# A nanobody on the helical face of a DUF2218 protein

The surface this nanobody covers is mostly one helix of its target, a DUF2218 domain-containing protein from Mycobacteriales. Acidic side chains and arginines lie along the helix among valines and glycines, and neighbouring loops form the edges of the site.

Target sequence: MAEHVYPVASLAVVSTDRPHRYGKQLVGHLGRRHGGEWDAETGAGWIDLANGRATVAAEGEALRLRVAAESDEELVRLEDVVGGHLVRFGERDELSVAWERDSASR

Starting nanobody: EVQLVESGGGLVQPGGSLTLSCAASGFTFRIWSMAWYRQAPGKKRELVAYINFQGRTIYMDSVKGRFTISRDNAKNSVYLQMNSLRAEDTAVYYCAKIYGYLNDSGTSDVDYWGQGTLVTVSS

Folding the sequences together gives this model.
Amino acid sequence: MAEHVYPVASLAVVSTDRPHRYGKQLVGHLGRRHGGEWDAETGAGWIDLANGRATVAAEGEALRLRVAAESDEELVRLEDVVGGHLVRFGERDELSVAWERDSASR
Amino acid sequence: EVQLVESGGGLVQPGGSLTLSCAASGFTFRIWSMAWYRQAPGKKRELVAYINFQGRTIYMDSVKGRFTISRDNAKNSVYLQMNSLRAEDTAVYYCAKIYGYLNDSGTSDVDYWGQGTLVTVSS
Repeated sequence: MAEHVYPVASLAVVSTDRPHRYGKQLVGHLGRRHGGEWDAETGAGWIDLANGRATVAAEGEALRLRVAAESDEELVRLEDVVGGHLVRFGERDELSVAWERDSASR
Repeated sequence: EVQLVESGGGLVQPGGSLTLSCAASGFTFRIWSMAWYRQAPGKKRELVAYINFQGRTIYMDSVKGRFTISRDNAKNSVYLQMNSLRAEDTAVYYCAKIYGYLNDSGTSDVDYWGQGTLVTVSS
């Protein structure tokens, strides 16, 4: 079964001592609007966004984010929504999100 | 209390230029995305330009190359430079504090609206 492959993607690694909490919060909040699921056992989740998709994974002392989209313009929108919500959720922890383009689609 | 105060609107000839300013207070400006929307008489409010909290921008097609959005986090301000103005740019322009911009959301991503500043381009 072929999966949809988005032509552009970005990655971010966010340092935090609470990656599972922020991951669950992020996926839960955005997933209600568009669809998503957080798996607490694996510490990973996904969010469907219009014309794109985000994946979120807690690994050690970091929350790993990936967004993928149909175009550069859509990708910027996904980065803003996902990264912006996380930065605002984690304002007291001074979370920061820096996106880098991912050469591997998806 | 959140405040967004627009200024710089006015009457301008077609082909002219105008700079809009929006001074923000009452929230942590540097972590919020900001936008300019406009509403012409009888029309829905629509995005004109968007700038994320890290400085990346999005423009509606009809203003690309003519309008520039910018922000100054030290002054808690966002600006819209409007060049090569046309009659169809006549509208009330609104500064907006925005979560992010998803194409399918219209104005639902806006947390707070300014009161607006009128731009009239007379032909």

The structures and binding effects described here all come from computation, and none has been measured. Residues are numbered sequentially along each chain, without an antibody numbering scheme.

In the starting model, the binder's first binding loop, CDR1, places Thr28, Ile31 and Trp32 at the target's Val87, Arg88 and Glu91. In CDR2, Tyr50 and Asn52 hydrogen-bond to target Asp80, and Phe53 lies over Gly84. CDR3 sets Tyr101 against target Arg77, and Leu102 against His34 and Val81. Each mutant is made from and compared with the reference, the best design so far, which is initially the starting nanobody.

## The helix and its flanking loops

The first mutant combines Ile31Lys and Gln54Val, and the predicted effect is negative. In the reference, Ile31 rests against the target's Val87, Arg88 and Glu91 and makes a backbone hydrogen bond to Arg88, while Gln54 bonds to the backbone of target Val97. The mutant cannot be placed reliably on the target, and either mutation could be responsible.

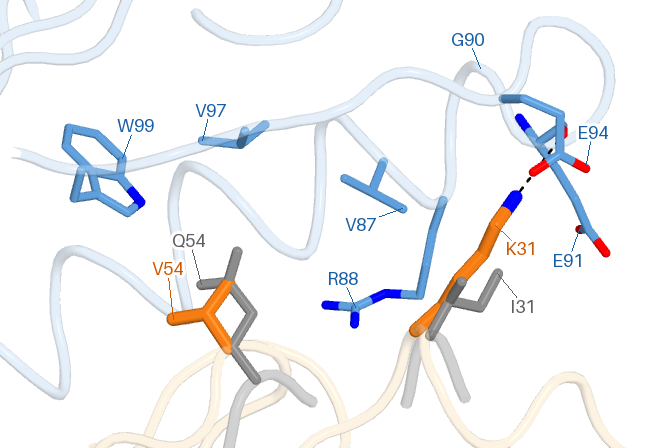
Ile31Lys and Gln54Val near target Val87, Arg88, Glu91 and Val97, with old side chains in gray, new ones in orange and target residues in blue. Each close-up shows one of several predicted models, with close polar atoms joined by dashes; the text follows the consensus of the predictions, so the two can differ.

Asp104Arg, in CDR3, has an essentially neutral predicted effect. The aspartate only grazes target Arg33 and His34. The arginine forms a salt bridge with target Glu74 but also lies against the positively charged Arg77, so attraction and repulsion may roughly cancel. The reference is unchanged.

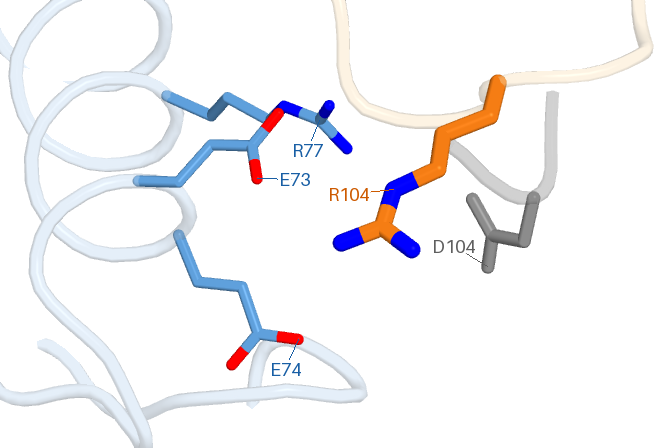
Asp104Arg beside target Glu73, Glu74 and Arg77, with the old binder superimposed on the new pose.

For Asn52Arg with Gln54Trp, the predicted effect is strongly negative. These CDR2 positions normally supply hydrogen bonds to target Asp80 and the Val97 backbone. Much larger side chains may not fit there, but the mutant yields no dependable bound structure in which to check.

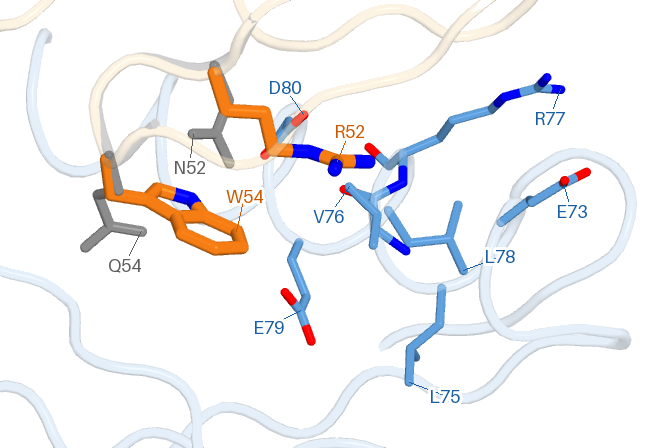
Asn52Arg and Gln54Trp, laid onto the reference pose, with target residues Glu73 through Asp80.

Tyr101Leu, in CDR3, has a strongly positive predicted effect and becomes the reference. Both side chains pack against target Arg77, so the contacts alone do not explain the gain. One possibility is that leucine fits the hydrocarbon part of the arginine more easily than a large, rigid ring does.

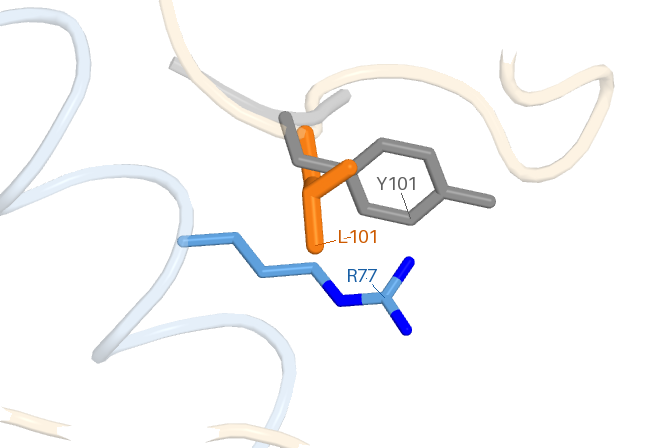
Tyr101Leu next to target Arg77.

## The charged patch from Glu73 to Asp80

With Arg56Tyr, in CDR2, the predicted effect is negative. Tyrosine preserves the contact with target Val76 but cannot make arginine's salt bridge to Glu79. Elsewhere, binder Ile58 gains contact with target Arg77, and binder Phe53 loses contact with Val87. The missing charge pair is a plausible cost, though the altered packing may contribute.

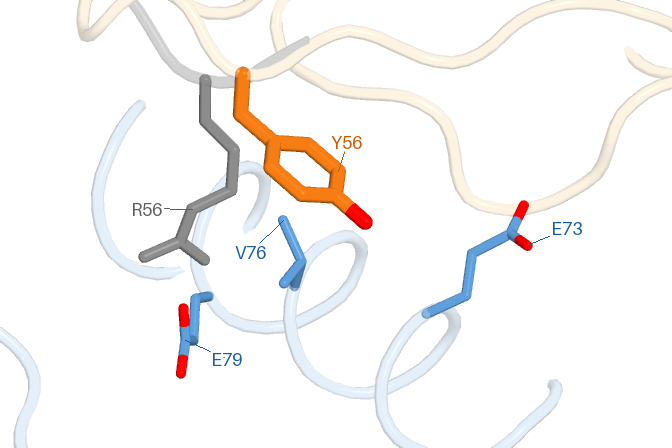
Arg56Tyr with target Glu73, Val76 and Glu79.

Tyr50Ala, Arg56Lys and Asp104Glu together have a large negative predicted effect. Alanine removes Tyr50's hydrogen bond and packing with target Asp80. Lys56 still touches target Val76 but misses Glu79. Asp104, which in this reference forms a salt bridge with target Arg77, gives way to a glutamate that merely brushes Arg33, His34 and Leu49. The blame cannot be divided, but notice that conserving a charge does not guarantee conserving its salt bridge.

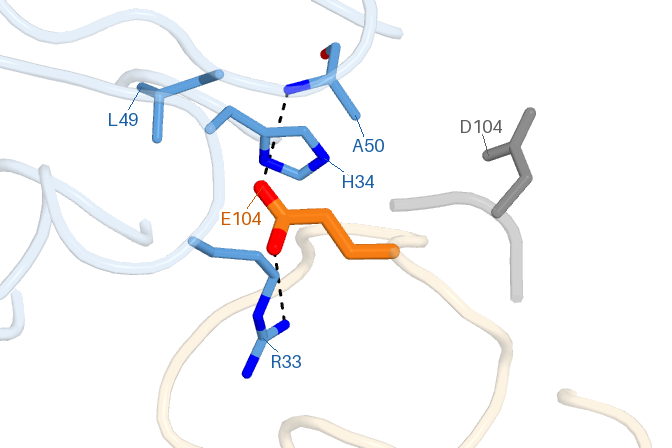
Asp104Glu near target Arg33, His34 and Leu49, with the old binder superimposed on the new pose.

Asp104Arg, now made alongside Leu101, has a positive predicted effect and is carried forward. It exchanges the salt bridge to target Arg77 for one to Glu73, although Arg77's like charge remains close. Binder Ile58 also comes against Arg77, while Tyr50 loses its packing on target Asp80. The same mutation was neutral alongside Tyr101, which suggests that its value depends on how the rest of the loop sits.

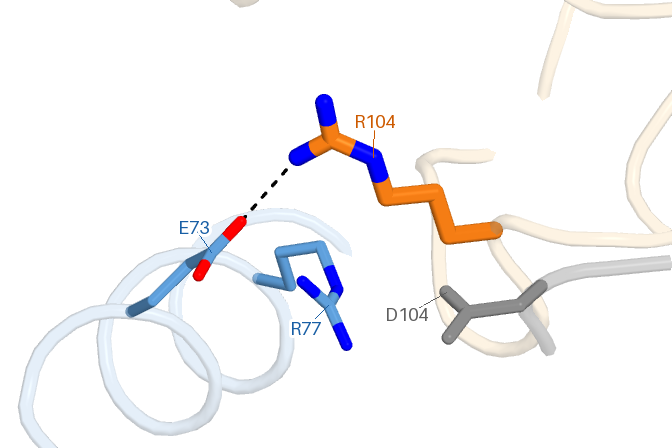
Asp104Arg with target Glu73 and Arg77.

## CDR3 at Arg77 and CDR1 at Arg88

The predicted effect of Tyr99Thr, Leu101Gln and Leu102Ser is strongly negative. The original side chains lie against target His85, Arg77 and Leu49, respectively. With their polar replacements the binder shifts: Thr99 makes a backbone hydrogen bond to target Arg88, Gln101 moves to Arg33, His34 and His85, and Ser102 makes only glancing contact. Binder Ser33 gains a hydrogen bond to target Asp80 as Asn52 loses its own. The new polar contacts apparently do not repay the lost hydrophobic packing.

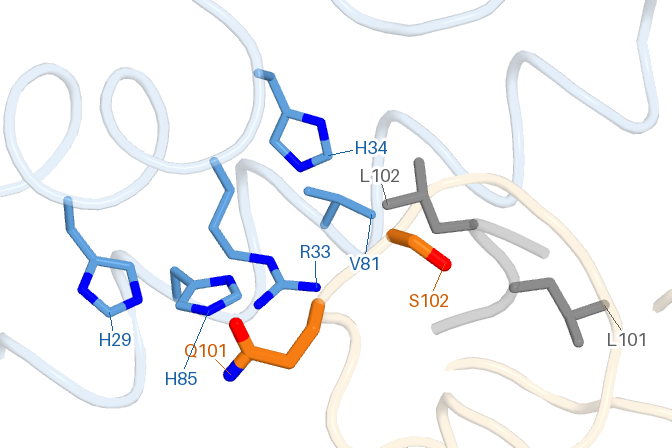
Leu101Gln and Leu102Ser near target Arg33, His34, Val81 and His85, with the old binder superimposed on the new pose.

Trp32Asp, in CDR1, carries a large negative predicted effect. Tryptophan lies against target Arg88, and the aspartate mutant has no well-defined binding position. An acid might seem a natural partner for arginine, but a broad aromatic face also suits that flat, charged group, and appears to serve better here.

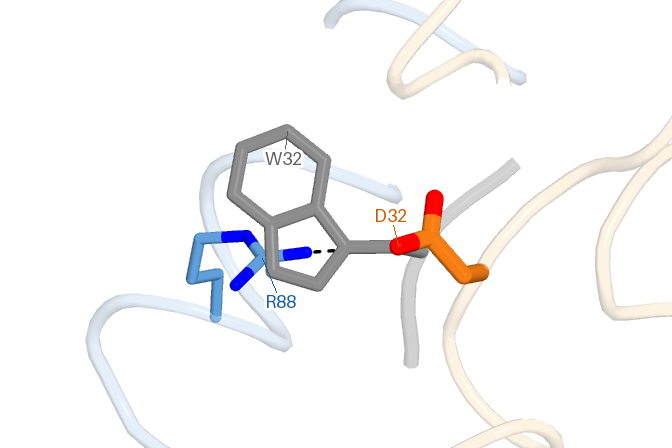
Trp32Asp beside target Arg88.

For Leu101Pro, the predicted effect is strongly negative. Leucine both packs against target Arg77 and makes a backbone hydrogen bond to it, whereas the mutant's placement is uncertain. Proline restricts the backbone and offers a shorter hydrophobic surface, so it may distort CDR3 as well as remove packing.

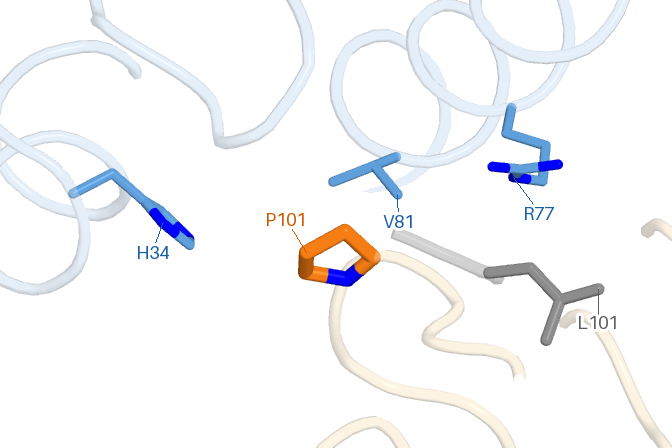
Leu101Pro, laid onto the reference pose, near target His34, Arg77 and Val81.

Pairing Leu101Val with Ser108Phe gives a strongly negative predicted effect. In the reference, Leu101 engages target Arg77 and Ser108 scarcely reaches Arg33; for the mutant, no trustworthy complex emerges. Valine may be too short, or phenylalanine too bulky, and this pair cannot distinguish the two explanations.

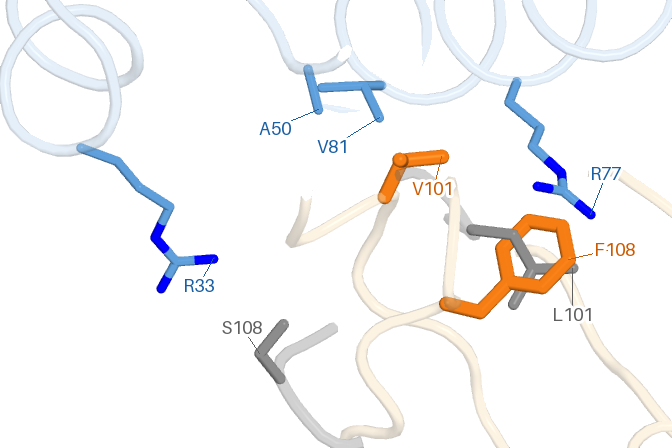
Leu101Val and Ser108Phe with target Arg33, Ala50, Arg77 and Val81.

Thr28Arg with Trp32Gln is strongly negative in its predicted effect. The reference's Thr28 touches and hydrogen-bonds to target Glu91, while Trp32 covers Arg88. Arginine could in principle pair with Glu91, but the mutant's pose is too uncertain to support that. The result is consistent with a need for the tryptophan, without isolating it.

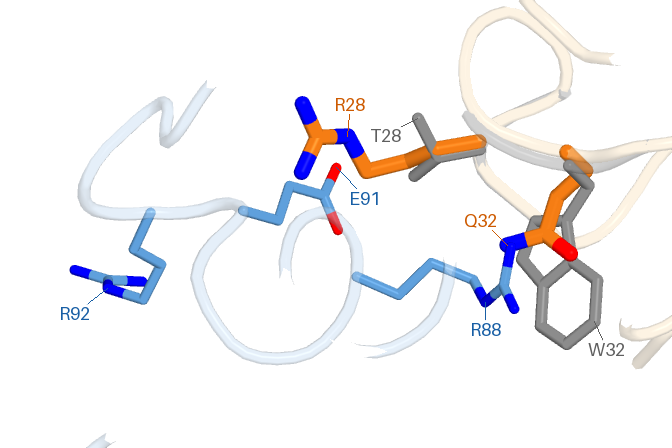
Thr28Arg and Trp32Gln, laid onto the reference pose, near target Arg88, Glu91 and Arg92.

Combining Ile31Thr, Ile98Trp and Asp109Glu has a large negative predicted effect. Of the original residues, only Ile31 is in steady contact with the target, at Val87, Arg88 and Glu91. The mutant's contacts cannot be assigned with confidence. A smaller, polar residue at 31 could weaken that patch, or tryptophan at 98 could disturb CDR3 from within.

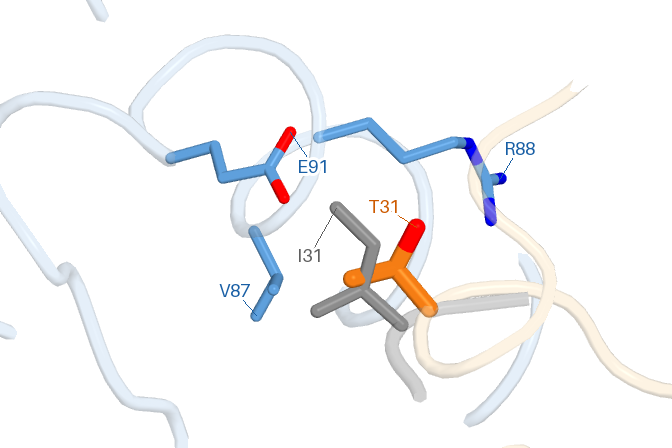
Ile31Thr with target Val87, Arg88 and Glu91.

## The helix face around Asp80 and Gly84

Phe53Trp with Arg104Pro has a positive predicted effect, and both enter the reference. Phenylalanine covers target Gly84 and Val87, and tryptophan extends this to Asp80 and Gly83. Because glycines lack side chains, they leave a flat stretch of helix where a ring can lie. Pro104 gives up the salt bridge to target Glu73, but packs against Arg77 without repelling it. Binder Tyr50 also regains its packing on Asp80. Either mutation, or both, may supply the gain.

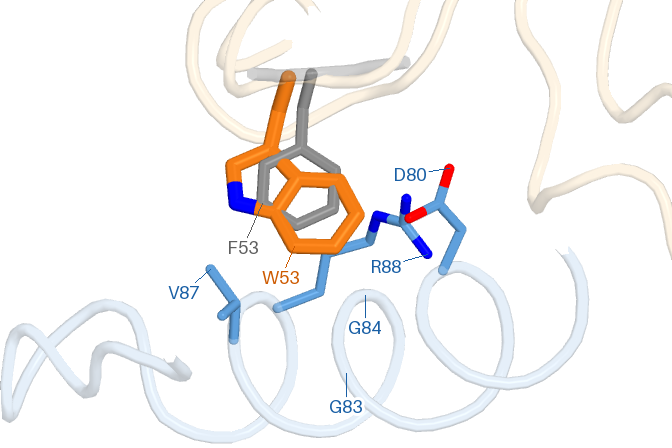
Phe53Trp with target Asp80, Gly83, Gly84 and Val87.

The predicted effect of Ser33Phe, in CDR1, is strongly negative. Serine hardly touches target Arg88, whereas phenylalanine reaches Asp80 and Gly84. However, binder Tyr50 and Trp53 lose their packing on Asp80, and Ile31 loses its backbone hydrogen bond to Arg88. The added ring seems to make its contacts by displacing its neighbours.

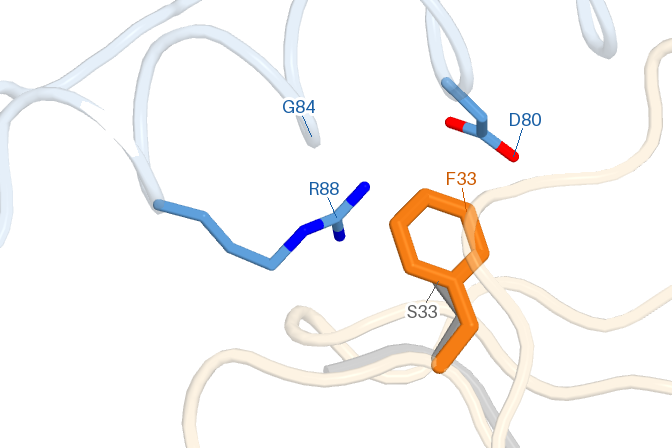
Ser33Phe with target Asp80, Gly84 and Arg88.

A mutant carrying Trp32Leu, Ile58Glu and Leu101Tyr shows a strongly negative predicted effect. Glu58 turns a marginal contact into a salt bridge with target Arg77, and Tyr101 packs against and hydrogen-bonds to that same arginine. But Leu32 and its neighbour Ile31 both lose hold of target Arg88, and binder Arg56 loses its bridge to Glu79. Earlier single mutations make positions 32 and 101 both suspect, leaving Glu58's own effect unknown.

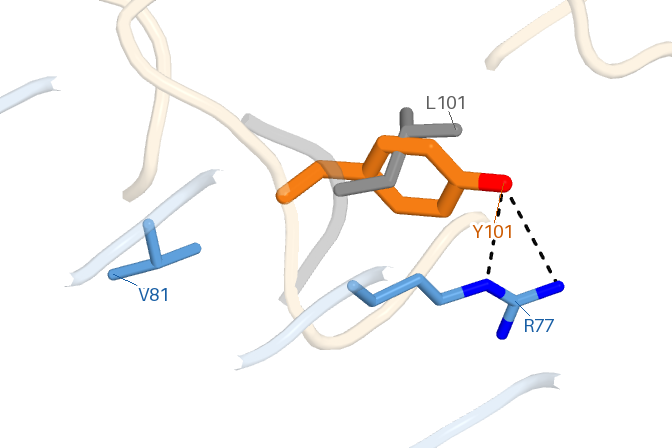
Leu101Tyr beside target Arg77 and Val81.

Tyr50Arg has a large negative predicted effect. Tyrosine's hydrogen bond and packing with target Asp80 are replaced by a salt bridge. Charged groups must shed water to enter an interface, and the new pair may not recover that cost together with the loss of the ring.

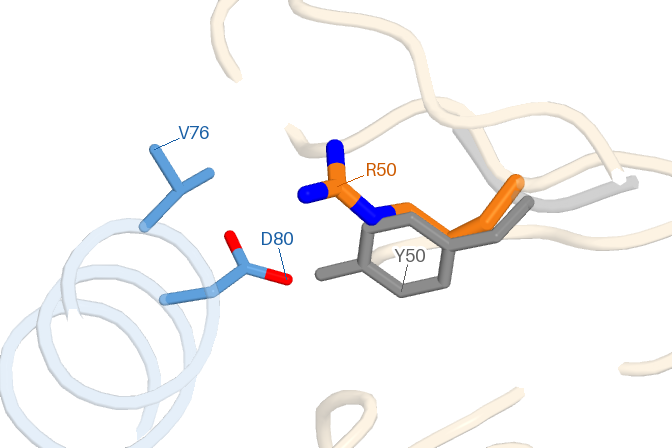
Tyr50Arg with target Val76 and Asp80.

For Asn52Thr, Trp53Phe and Leu101Ile together, the predicted effect is positive, and this mutant becomes the reference. Thr52 touches target Asp80 without asparagine's hydrogen bond. Phe53 leaves Asp80 but still covers Gly83, Gly84 and Val87, and Ile101 meets target Arg77 without leucine's backbone bond.

The surroundings adjust as well. Binder Tyr50 lets go of Asp80 while Ser33 gains a hydrogen bond to it, Ile58 settles against target Glu73 and Val76, and Leu102 loses contact with His34. The gain may come from this overall rearrangement, and no single mutation can be credited.

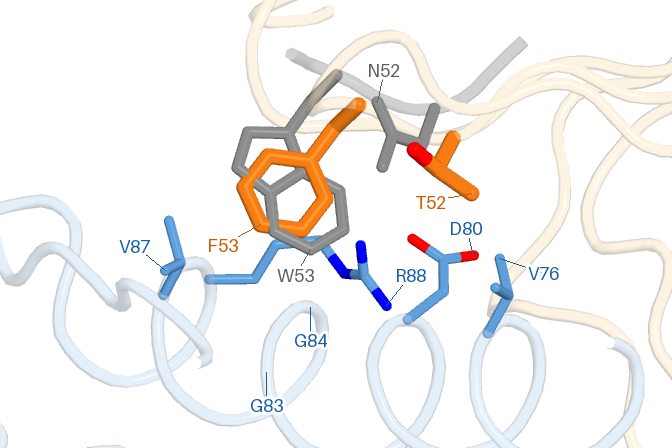
Trp53Phe and Asn52Thr with target Asp80, Gly83, Gly84 and Val87.

Ile31His with Ser108Asn leaves predicted binding about unchanged, so the reference stands. Histidine loses isoleucine's packing on target Arg88 but keeps the backbone hydrogen bond and the contacts with Val87 and Glu91. Asn108 just skims target Arg33, where serine had no steady contact, and binder Phe53 adds a backbone hydrogen bond to Asp80. These differences appear to be small or to offset one another.

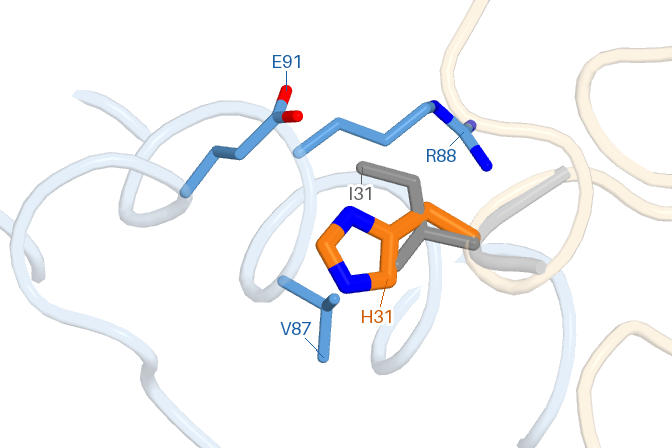
Ile31His with target Val87, Arg88 and Glu91.

## The interface as a whole

The best design of the series differs from the start by Asn52Thr, Tyr101Ile and Asp104Pro. Their combined predicted effect is strongly positive, and the interface is modelled with confidence.

Final nanobody: EVQLVESGGGLVQPGGSLTLSCAASGFTFRIWSMAWYRQAPGKKRELVAYITFQGRTIYMDSVKGRFTISRDNAKNSVYLQMNSLRAEDTAVYYCAKIYGILNPSGTSDVDYWGQGTLVTVSS

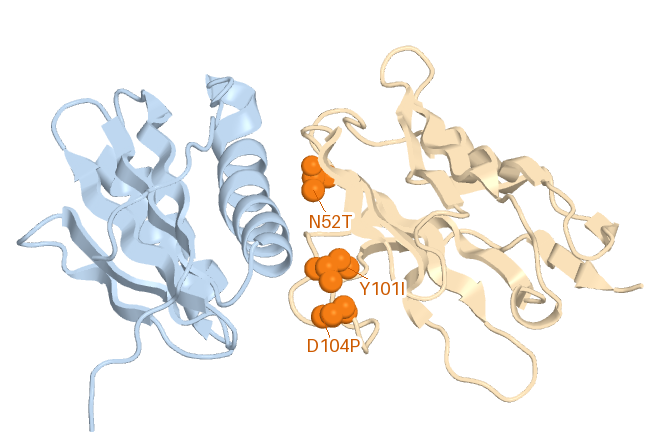
The final complex, with the target in pale blue, the binder in pale orange and side chains that differ from the start as orange spheres.

The predictions favor a binder that packs along the whole helix, including its charged residues. At target Val87, Arg88 and Glu91, they favor a hydrogen-bonding Thr28, the aromatic Trp32, and a residue at 31 that preserves packing and the backbone bond, as isoleucine and histidine do. Over the target's glycines, binder position 53 suits an aromatic ring. Around target Asp80, the preferred binder residues are uncharged: Tyr50, a small Ser33, and a compact threonine or asparagine at 52.

Toward target Glu73 and Val76, binder Ile58 and Arg56 supply packing, and framework Lys64 forms a salt bridge with Glu73. Arginine is favored over tyrosine at 56, although its bridge to Glu79 is absent from the final model. At target Arg77, the clearest preference is for leucine over tyrosine at binder position 101, with isoleucine serving in the best design alongside Pro104. Binder Tyr99 and Leu102 extend the packing to target His85, Leu49 and Val81.

The predictions disfavor replacing Trp32, crowding position 33, putting arginine at 50 or proline at 101, and making CDR3's packing residues polar all at once. On this surface, a new salt bridge or hydrogen bond is a poor guide to predicted binding when it comes at the expense of existing packing.